# Fitting an antibody Fv to a charged face of a DUF296 protein

A protein surface crowded with charges poses a difficult chemical problem. Each charged group gives up some of its water on entering an interface, and its new neighbors must repay that cost. The target here, a bacterial DUF296 domain-containing protein, presented such a surface, with lysines and arginines interspersed among acidic residues. All structures and binding outcomes described here were computed, not measured.

Target sequence: MKFQFTPEKIREIEKVLETKFTKKGNVYRAVMDNESENRRLSLEIYPDIKIGEKTGNLISIFTTGAHIQLHFCAGFVASDFLGEVTFFGQHAGRLSGIVVEKQAACSVFTNVDTGLLSGDFEKLAPEVMLSGIALSLTEPLLDKNDSQ

Starting Fv: VH: EVQLQQSGPELVQPGASVKISCKTSGYTFTDYNIHWVKQSHGKSLEWIGGINTEDGFTSYKQSFKDKATLTVDKSSSTAYMELNSLTSEDSAVYYCATEDGEYWGQGTLVTVSA VL: DILLTQSPAILSVSPGERVSFSCRASQSVEVDLHWFQQRINGSPRLLIEYVDTLISGIPSRFSGSGSGTDFTLTINSVESEDIADYYCQQDRSYPYTFGSGTKLEIK

A model of the two together, with the target as the first chain:
């Protein structure tokens, strides 16, 4: 069954990120702000649009210094505990995605081989598999934040 | 061209109900959520509530929760607000608008006679 | 509910003057603060979203600033067509709320 961004799924994302989406055309847009870190992040979700000759979900993120896109988003994992939502796409057993945090920060991961994770991830629900990947990826980000 | 066309003025008795329509055109109806605003004396704007046009999920200001009922009809691209148990305090202009605030109806005057 | 207090209630200025509209929120709305214009007998018109982002088609003499609880709408050089009521509005928290409004008059 093809993944779709339903209103219920959008409200789930709103709750975890503590933000609100405004629907403007066929686009969900949220603007997130972190006053103490002087960061602003625009998150746009384009459900089921044309991307080249195919249709798919597009995640577009605009920050002060970057414009980041995930083409053909196949789902998301929301962590209320971490205040994070991970949008992901999958090709040939490899995952790429964007982690968005309620503190108006984001990070990307690409080309993660699902076979490098512990357990039998090919038999798990995508939500369980991606939660394991998200925890694995956040560790390097935490180690690197000391430099800037 | 995007348009939100509201139903015409209502003159009603206390205790009655009215149902205001907001017919949209120029865009795909489910591309915008619809919210409703009350304006008394031409100066004050008060948010009543909103409705998700895809699944009908509603949010209301607490003071309007028992006063207003929001619905949509996707087949006619029309949003509705029903106001019940009207009193003179409900006399106002009522607007429908897209949630982002960019498109507004022309307003519907409701007058509740004493 | 988040109360938005606008001051002053009435601004009376000459054409070409710079004017500023104040909006103060009872608690932080971060950047979820928007400005509307309403001419007599007209519907509200969105001018600025998210504090400082001008809506397409709005003249560049309009600008916005602020964050948290204190916000300002500015018209650099007032024109006669700017005669209207001006409202701030927040959508950070339900229920959405509007400010009390400021009336702009040209003397």
């Amino acid at each position: 069954m093809k993944f779709q961004f339903t209103p219920e799924k959008i409200r789930e994302i709103e709750k975890v990120l503590e933000t609100k989406f405004t629907k403007k055309g066929n686009v969900y847009r949220a603007v997130m702000d972190n006053e103490s870190e002087n960061r602003r992040l625009s998150l746009e979700i384009y459900p089921d649009i044309k991307i080249g000759e195919k249709t798919g979900n597009l995640i577009s993120i605009f920050t002060t210094g970057a414009h980041i896109q995930l083409h053909f988003c196949a789902g998301f994992v929301a962590s209320d505990f971490l205040g994070e939502v991970t949008f992901f796409g999958q090709h040939a057993g490899r995952l790429s995605g964007i982690v968005v945090e309620k503190q108006a920060a984001c990070s990307v991961f690409t080309n993660v081989d699902t076979g490098l994770l512990s357990g039998d991830f090919e038999k798990l629900a995508p939500e369980v598999m991606l939660s394991g990947i998200a925890l694995s990826l956040t560790e390097p980000l935490l180690d690197k934040n000391d430099s800037q | 061209e995007v348009q939100l066309q509201q139903s015409g003025p209502e003159l009603v008795q206390p205790g009655a109900s009215v149902k205001i329509s907001c017919k949209t055109s120029g865009y795909t109806f489910t591309d915008y959520n619809i919210h409703w605003v009350k304006q008394s004396h031409g100066k004050s704007l008060e948010w009543i509530g909103g409705i998700n046009t895809e699944d009908g999920f509603t949010s209301y200001k607490q003071s309007f929760k028992d006063k207003a009922t929001l619905t949509v009809d996707k087949s006619s691209s029309t949003a509705y607000m029903e106001l019940n148990s009207l009193t003179s305090e409900d006399s106002a202009v009522y607007y429908c608008a897209t949630e982002d605030g960019e498109y507004w109806g022309q307003g519907t005057l409701v007058t509740v006679s004493a | 509910d988040i109360l938005l207090t606008q001051s002053p209630a009435i601004l009376s200025v000459s054409p070409g003057e710079r004017v500023s509209f104040s909006c103060r929120a009872s608690q932080s709305v971060e950047v979820d603060l928007h400005w509307f214009q309403q001419r007599i007998n007209g519907s509200p018109r969105l001018l600025i979203e998210y504090v400082d982002t001008l809506i397409s088609g709005i003249p560049s003499r309009f600008s916005g600033s602020g964050s948290g609880t204190d916000f300002t709408l500015t018209i650099n050089s007032v024109e006669s067509e700017d005669i209207a009521d001006y409202y701030c509005q927040q959508d950070r928290s339900y229920p959405y709320t509007f400010g009390s409004g400021t009336k702009l008059e040209i003397k």

Binder residues are labeled HC (heavy chain) or LC (light chain), and unlabeled residues belong to the target. Numbering runs sequentially along each chain. Each variant was built on the baseline, the best design up to that point, and compared with it.

## 1. LC S93A

LC Ser93, in CDR-L3, had no steady contact with the target. Versus the baseline, S93A was predicted to bind about equally well. The alanine only grazed Lys20, suggesting that neither small side chain contributed much. The serine stayed.

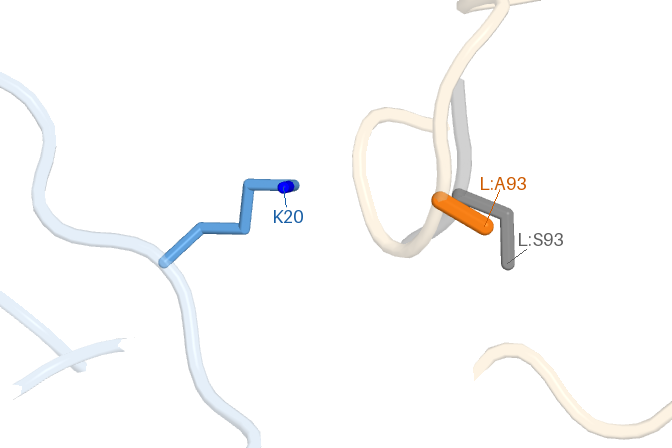
LC S93A near target Lys20, with the old side chain in gray, the new one in orange and target residues in blue. Throughout, dashed lines are the polar contacts of just the one model drawn; the text goes by what most predictions agree on, which may be fewer bonds.

## 2. HC D31R, Y32F, N52G and LC D91N

In CDR-H1, HC Asp31 lay against Gly25 and shared a backbone hydrogen bond with it, while HC Tyr32 rested on Lys24 and Gly25. HC Asn52 contacted Pro7, and LC Asp91 brushed Lys20 and Thr22.

With all four substitutions in place, predicted binding fell sharply. No reliable pose emerged, and this variant could not show which change was responsible. It was discarded.

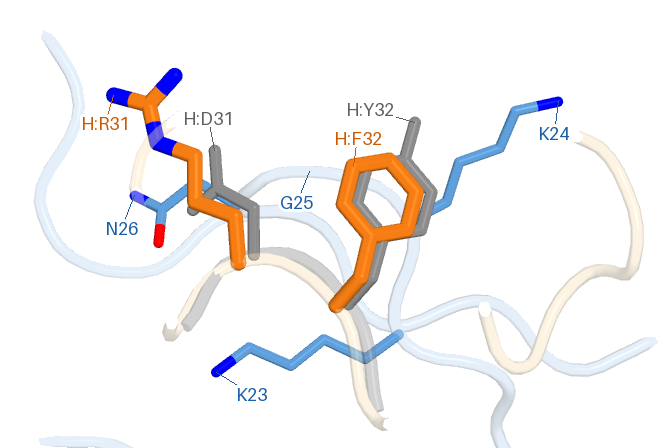
HC D31R and Y32F beside target Lys23, Lys24, Gly25 and Asn26.

## 3. HC E102D

HC Glu102, in CDR-H3, formed a salt bridge with Lys24. Upon E102D, the complex was predicted to form more readily. Aspartate kept the bridge, while elsewhere LC Glu30 came near the like-charged Asp33. The contacts did not explain the gain, although a shorter side chain may lose less freedom on pairing. This variant became the baseline.

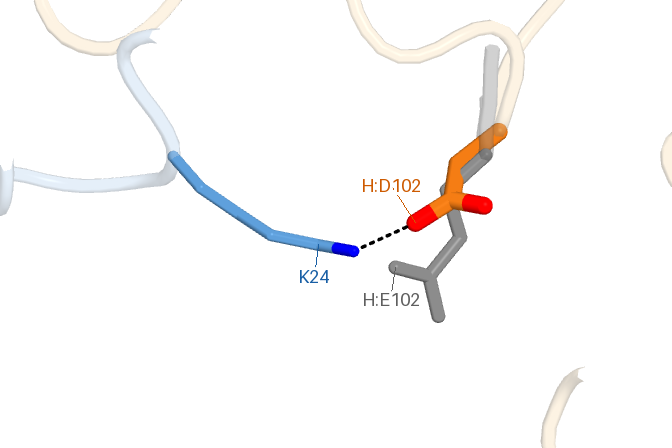
HC E102D beside target Lys24.

## 4. HC Y32R and LC Y94R

HC Tyr32 lay against Lys24 and Gly25, and LC Tyr94, in CDR-L3, against Lys20. In the model, the binder bearing both arginines greatly underperformed the baseline and had no dependable pose. Each substitution replaced a ring beside a lysine with a positive charge, so repulsion was plausible at either site. Both tyrosines were retained.

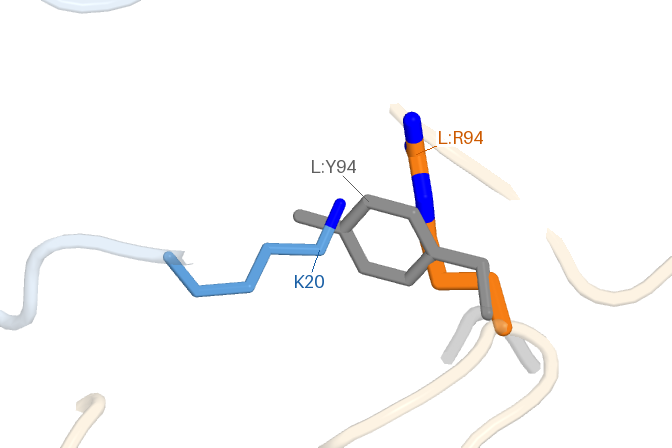
LC Y94R near target Lys20, with the variant overlaid on the earlier pose.

## 5. LC E49D

LC Glu49, a framework residue, formed a salt bridge with Arg29. After E49D, modelled binding moved downward. The aspartate scarcely reached Arg29, and although LC Glu30 no longer sat close to Asp33, that did not compensate. The shortening that suited HC position 102 apparently left this carboxylate too far from its partner. Glutamate stayed.

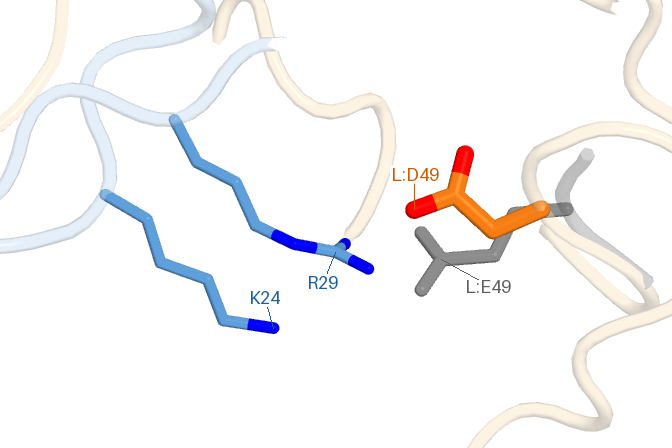
LC E49D with target Lys24 and Arg29.

## 6. HC D31R

HC Asp31, the backbone partner of Gly25, was now replaced on its own. The predicted outcome was a large loss of affinity, with no trustworthy pose. A backbone hydrogen bond needs no particular side chain, but a bulky cation near Lys23 and Lys24 probably disfavored the close approach it requires. D31R was rejected, and may by itself account for the loss in variant 2.

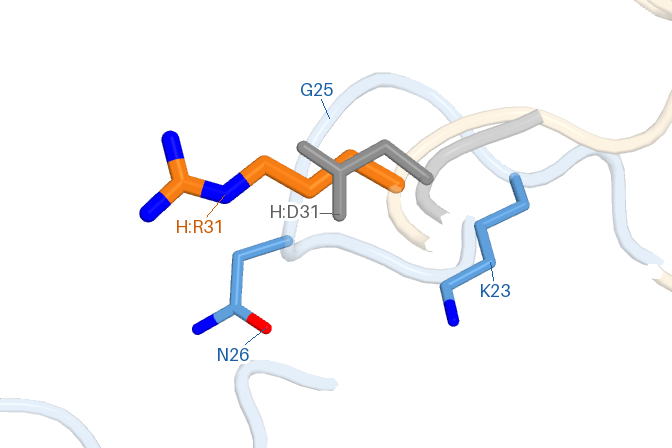
HC D31R near target Lys23, Gly25 and Asn26.

## 7. LC V31I

LC Val31, in CDR-L1, rested against Asp33. Compared with the baseline, V31I was expected to bind about as well. Isoleucine touched the target's Val31 and Arg40 as well as Asp33, but the extra contact brought no evident benefit. The valine remained.

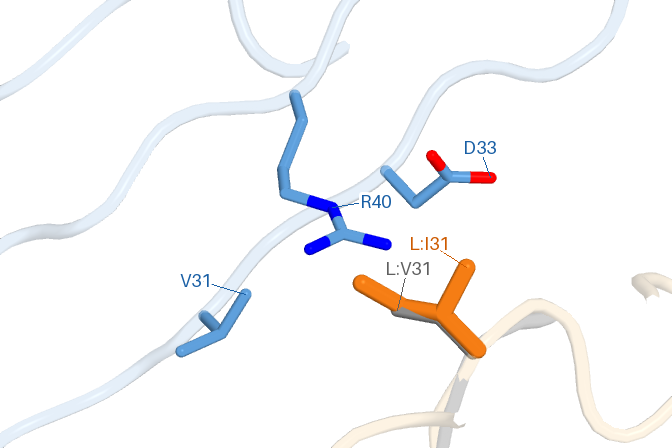
LC V31I among target Val31, Asp33 and Arg40.

## 8. HC D55S and LC E30D

HC Asp55, in CDR-H2, contacted Pro7 and formed a salt bridge with Arg11 on a target helix. LC Glu30 sat near the like-charged Asp33.

With both substitutions in place, computed binding fell steeply, and the binder could not be placed with confidence. Serine cannot form a salt bridge, making D55S the likelier cause, though it was not isolated. Neither change was kept.

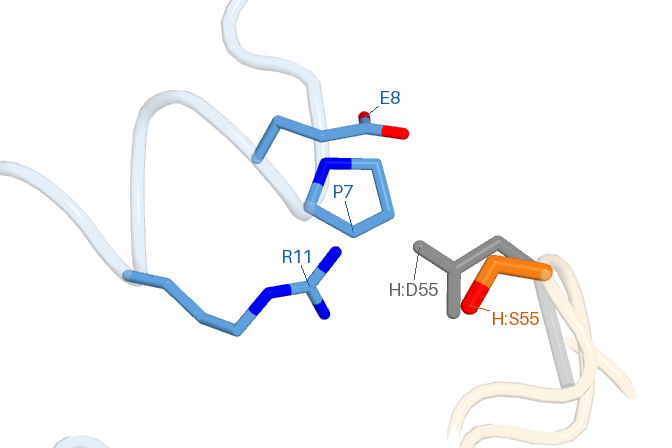
HC D55S near target Pro7, Glu8 and Arg11, with the variant overlaid on the earlier pose.

## 9. HC D55M and LC V31L

HC Asp55 paired with Arg11 and touched Pro7, while LC Val31 touched Asp33. Upon these two substitutions, the modelled complex formed far less readily, and its pose was uncertain. Methionine, like serine, left Arg11 without its counter-charge, although leucine's different branching may also have mattered. The baseline stood.

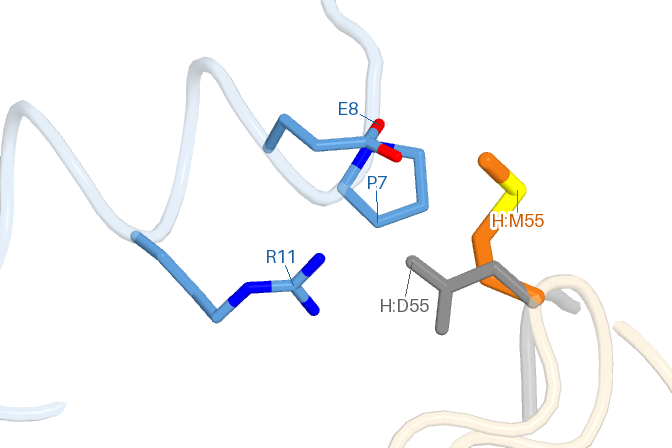
HC D55M near target Pro7, Glu8 and Arg11, with the variant overlaid on the earlier pose.

## 10. HC Y32A and F57R

HC Tyr32 covered Lys24 and Gly25, and HC Phe57, in CDR-H2, lay against Arg11. The binder bearing both substitutions was predicted to underperform the baseline.

It also adopted a different pose. HC Ala32 met Met1, while HC Arg57 contacted Asn26 and Asp48 and hydrogen-bonded to the backbone of Pro47 and Asp48. Losing two rings and setting an arginine against Arg11 may have undermined the original fit. The variant was dropped.

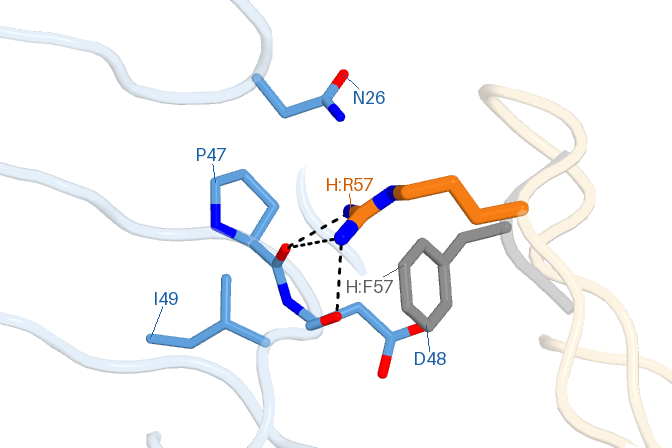
HC F57R with target Asn26, Pro47, Asp48 and Ile49, with the old binder overlaid on the new pose.

## 11. LC T53E

LC Thr53, in CDR-L2, made only slight contact with Arg40. Per the model, binding after T53E moved upward.

The glutamate formed salt bridges with both Arg29 and Arg40, a likely source of the gain. Elsewhere, LC Glu30 no longer sat close to Asp33, and HC Asp100 exchanged a salt bridge with Lys24 for simple packing. T53E joined the baseline.

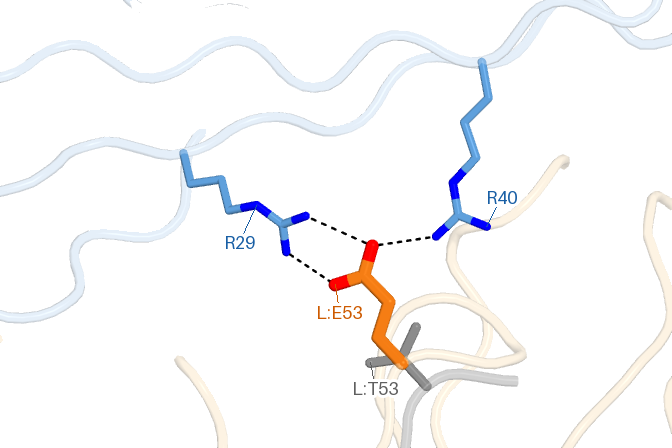
LC T53E with target Arg29 and Arg40.

## 12. HC D100S and LC E30N

HC Asp100, in CDR-H3, rested on Lys24, and LC Glu30 grazed Asp33. For this pair of substitutions, the prediction was a gain of affinity.

HC Ser100 kept the Lys24 contact, and LC Asn30 hydrogen-bonded to the backbone of Asp33. LC Val31 gained contact with the target's Val31, while HC Glu99 lost a hydrogen bond to the Lys23 backbone. Removing two acids that lacked salt bridges may have lowered the cost of shedding water, but their separate effects were unknown. Both substitutions were carried forward.

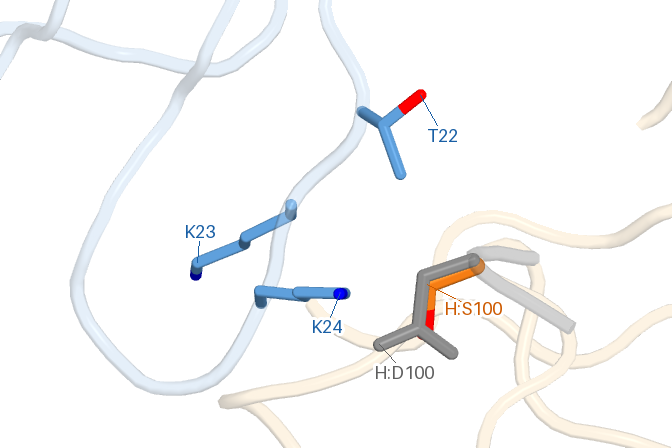
HC D100S near target Thr22, Lys23 and Lys24.

## 13. HC F57Y

HC Phe57 lay against Arg11. Versus the baseline, F57Y bound about equally well in the model. Tyrosine made the same contact, suggesting that the ring did the work and the hydroxyl added little. Phenylalanine stayed in the baseline.

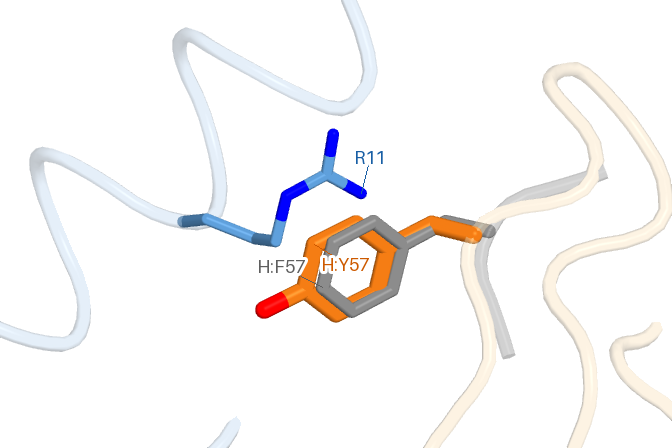
HC F57Y beside target Arg11.

## 14. HC D102S

HC Asp102 both packed against Lys24 and formed a salt bridge with it. With D102S in place, predicted binding fell sharply. Serine hardly touched the lysine, and LC Val31 lost its contact with the target's Val31. Since glutamate and aspartate both sustained the bridge, negative charge appeared to be the key requirement. Aspartate was retained.

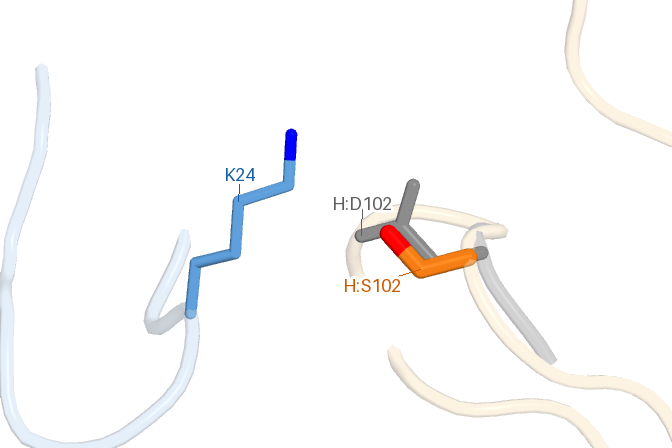
HC D102S beside target Lys24.

## 15. HC E54I, F57Y and LC N30R, D32N

HC Glu54, in CDR-H2, touched Pro7, formed a salt bridge with Lys23 and hydrogen-bonded to Tyr28. HC Phe57 lay against Arg11, LC Asn30 bonded to the Asp33 backbone, and LC Asp32 brushed the target's Val31. Upon all four substitutions, the complex was expected to form more readily.

HC Ile54 packed against Pro7 and Lys23, and HC Asp31 took over the salt bridge to that lysine. LC Arg30 kept the backbone bond and added packing and a salt bridge with Asp33. HC Tyr57 and LC Asn32 made the same contacts as their predecessors. The new ion pair and nonpolar packing were plausible contributors, but neither was isolated. All four substitutions entered the baseline.

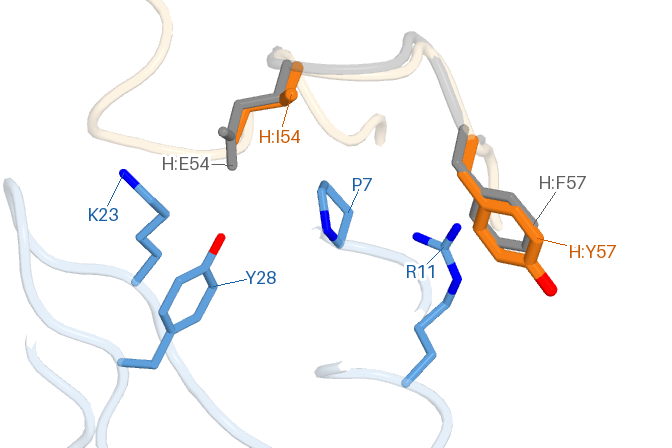
HC E54I and F57Y with target Pro7, Arg11, Lys23 and Tyr28.

## 16. HC I54V and D55F

HC Ile54 contacted Pro7 and Lys23, while HC Asp55 touched Pro7 and paired with Arg11. The binder bearing both substitutions underperformed the baseline in the prediction.

HC Val54 only skimmed Lys23, and HC Phe55 touched Pro7 but offered Arg11 no charge. The HC Asp31 bridge to Lys23 also disappeared, as did the contacts of HC Asn52 with Pro7 and HC Tyr57 with Arg11. Either substitution could have loosened this region, and neither was kept.

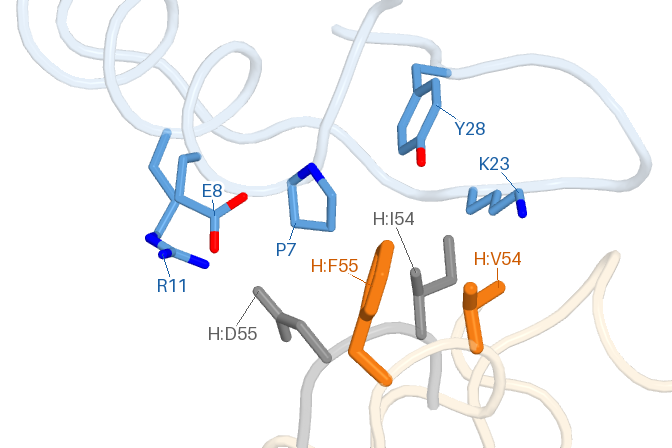
HC I54V and D55F near target Pro7, Glu8, Arg11, Lys23 and Tyr28.

## The resulting design

Variant 15 was the best overall, with a confidently modelled interface and far better predicted binding than the starting Fv. It carried HC E54I, F57Y, D100S and E102D, together with LC E30R, D32N and T53E.

Final Fv: VH: EVQLQQSGPELVQPGASVKISCKTSGYTFTDYNIHWVKQSHGKSLEWIGGINTIDGYTSYKQSFKDKATLTVDKSSSTAYMELNSLTSEDSAVYYCATESGDYWGQGTLVTVSA VL: DILLTQSPAILSVSPGERVSFSCRASQSVRVNLHWFQQRINGSPRLLIEYVDELISGIPSRFSGSGSGTDFTLTINSVESEDIADYYCQQDRSYPYTFGSGTKLEIK

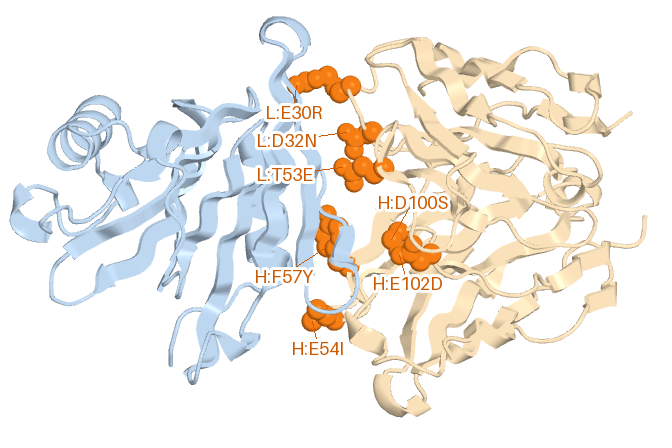
The final complex, with the target in pale blue, the binder in pale orange and side chains that differ from the start as orange spheres.

## What this target wants from a binder

The predictions favored acids of the right length opposite the target's basic residues: HC Asp102 for Lys24, HC Asp31 near Lys23, LC Glu49 for Arg29, and LC Glu53 for Arg29 and Arg40. HC Asp55, facing Arg11, probably belonged in this group, since every variant lacking it fared worse, although it was never replaced alone.

Either phenylalanine or tyrosine suited HC position 57, and either valine or isoleucine suited LC position 31. Evidence from combined substitutions also favored tyrosines at HC 32 and LC 94 against the lysines, isoleucine at HC 54 against Pro7, serine at HC 100, and arginine at LC 30 facing the acidic Asp33.

The predictions argued against placing arginine opposite the target's positive charges, shortening LC Glu49, or removing an acid whose basic partner had no replacement counter-charge.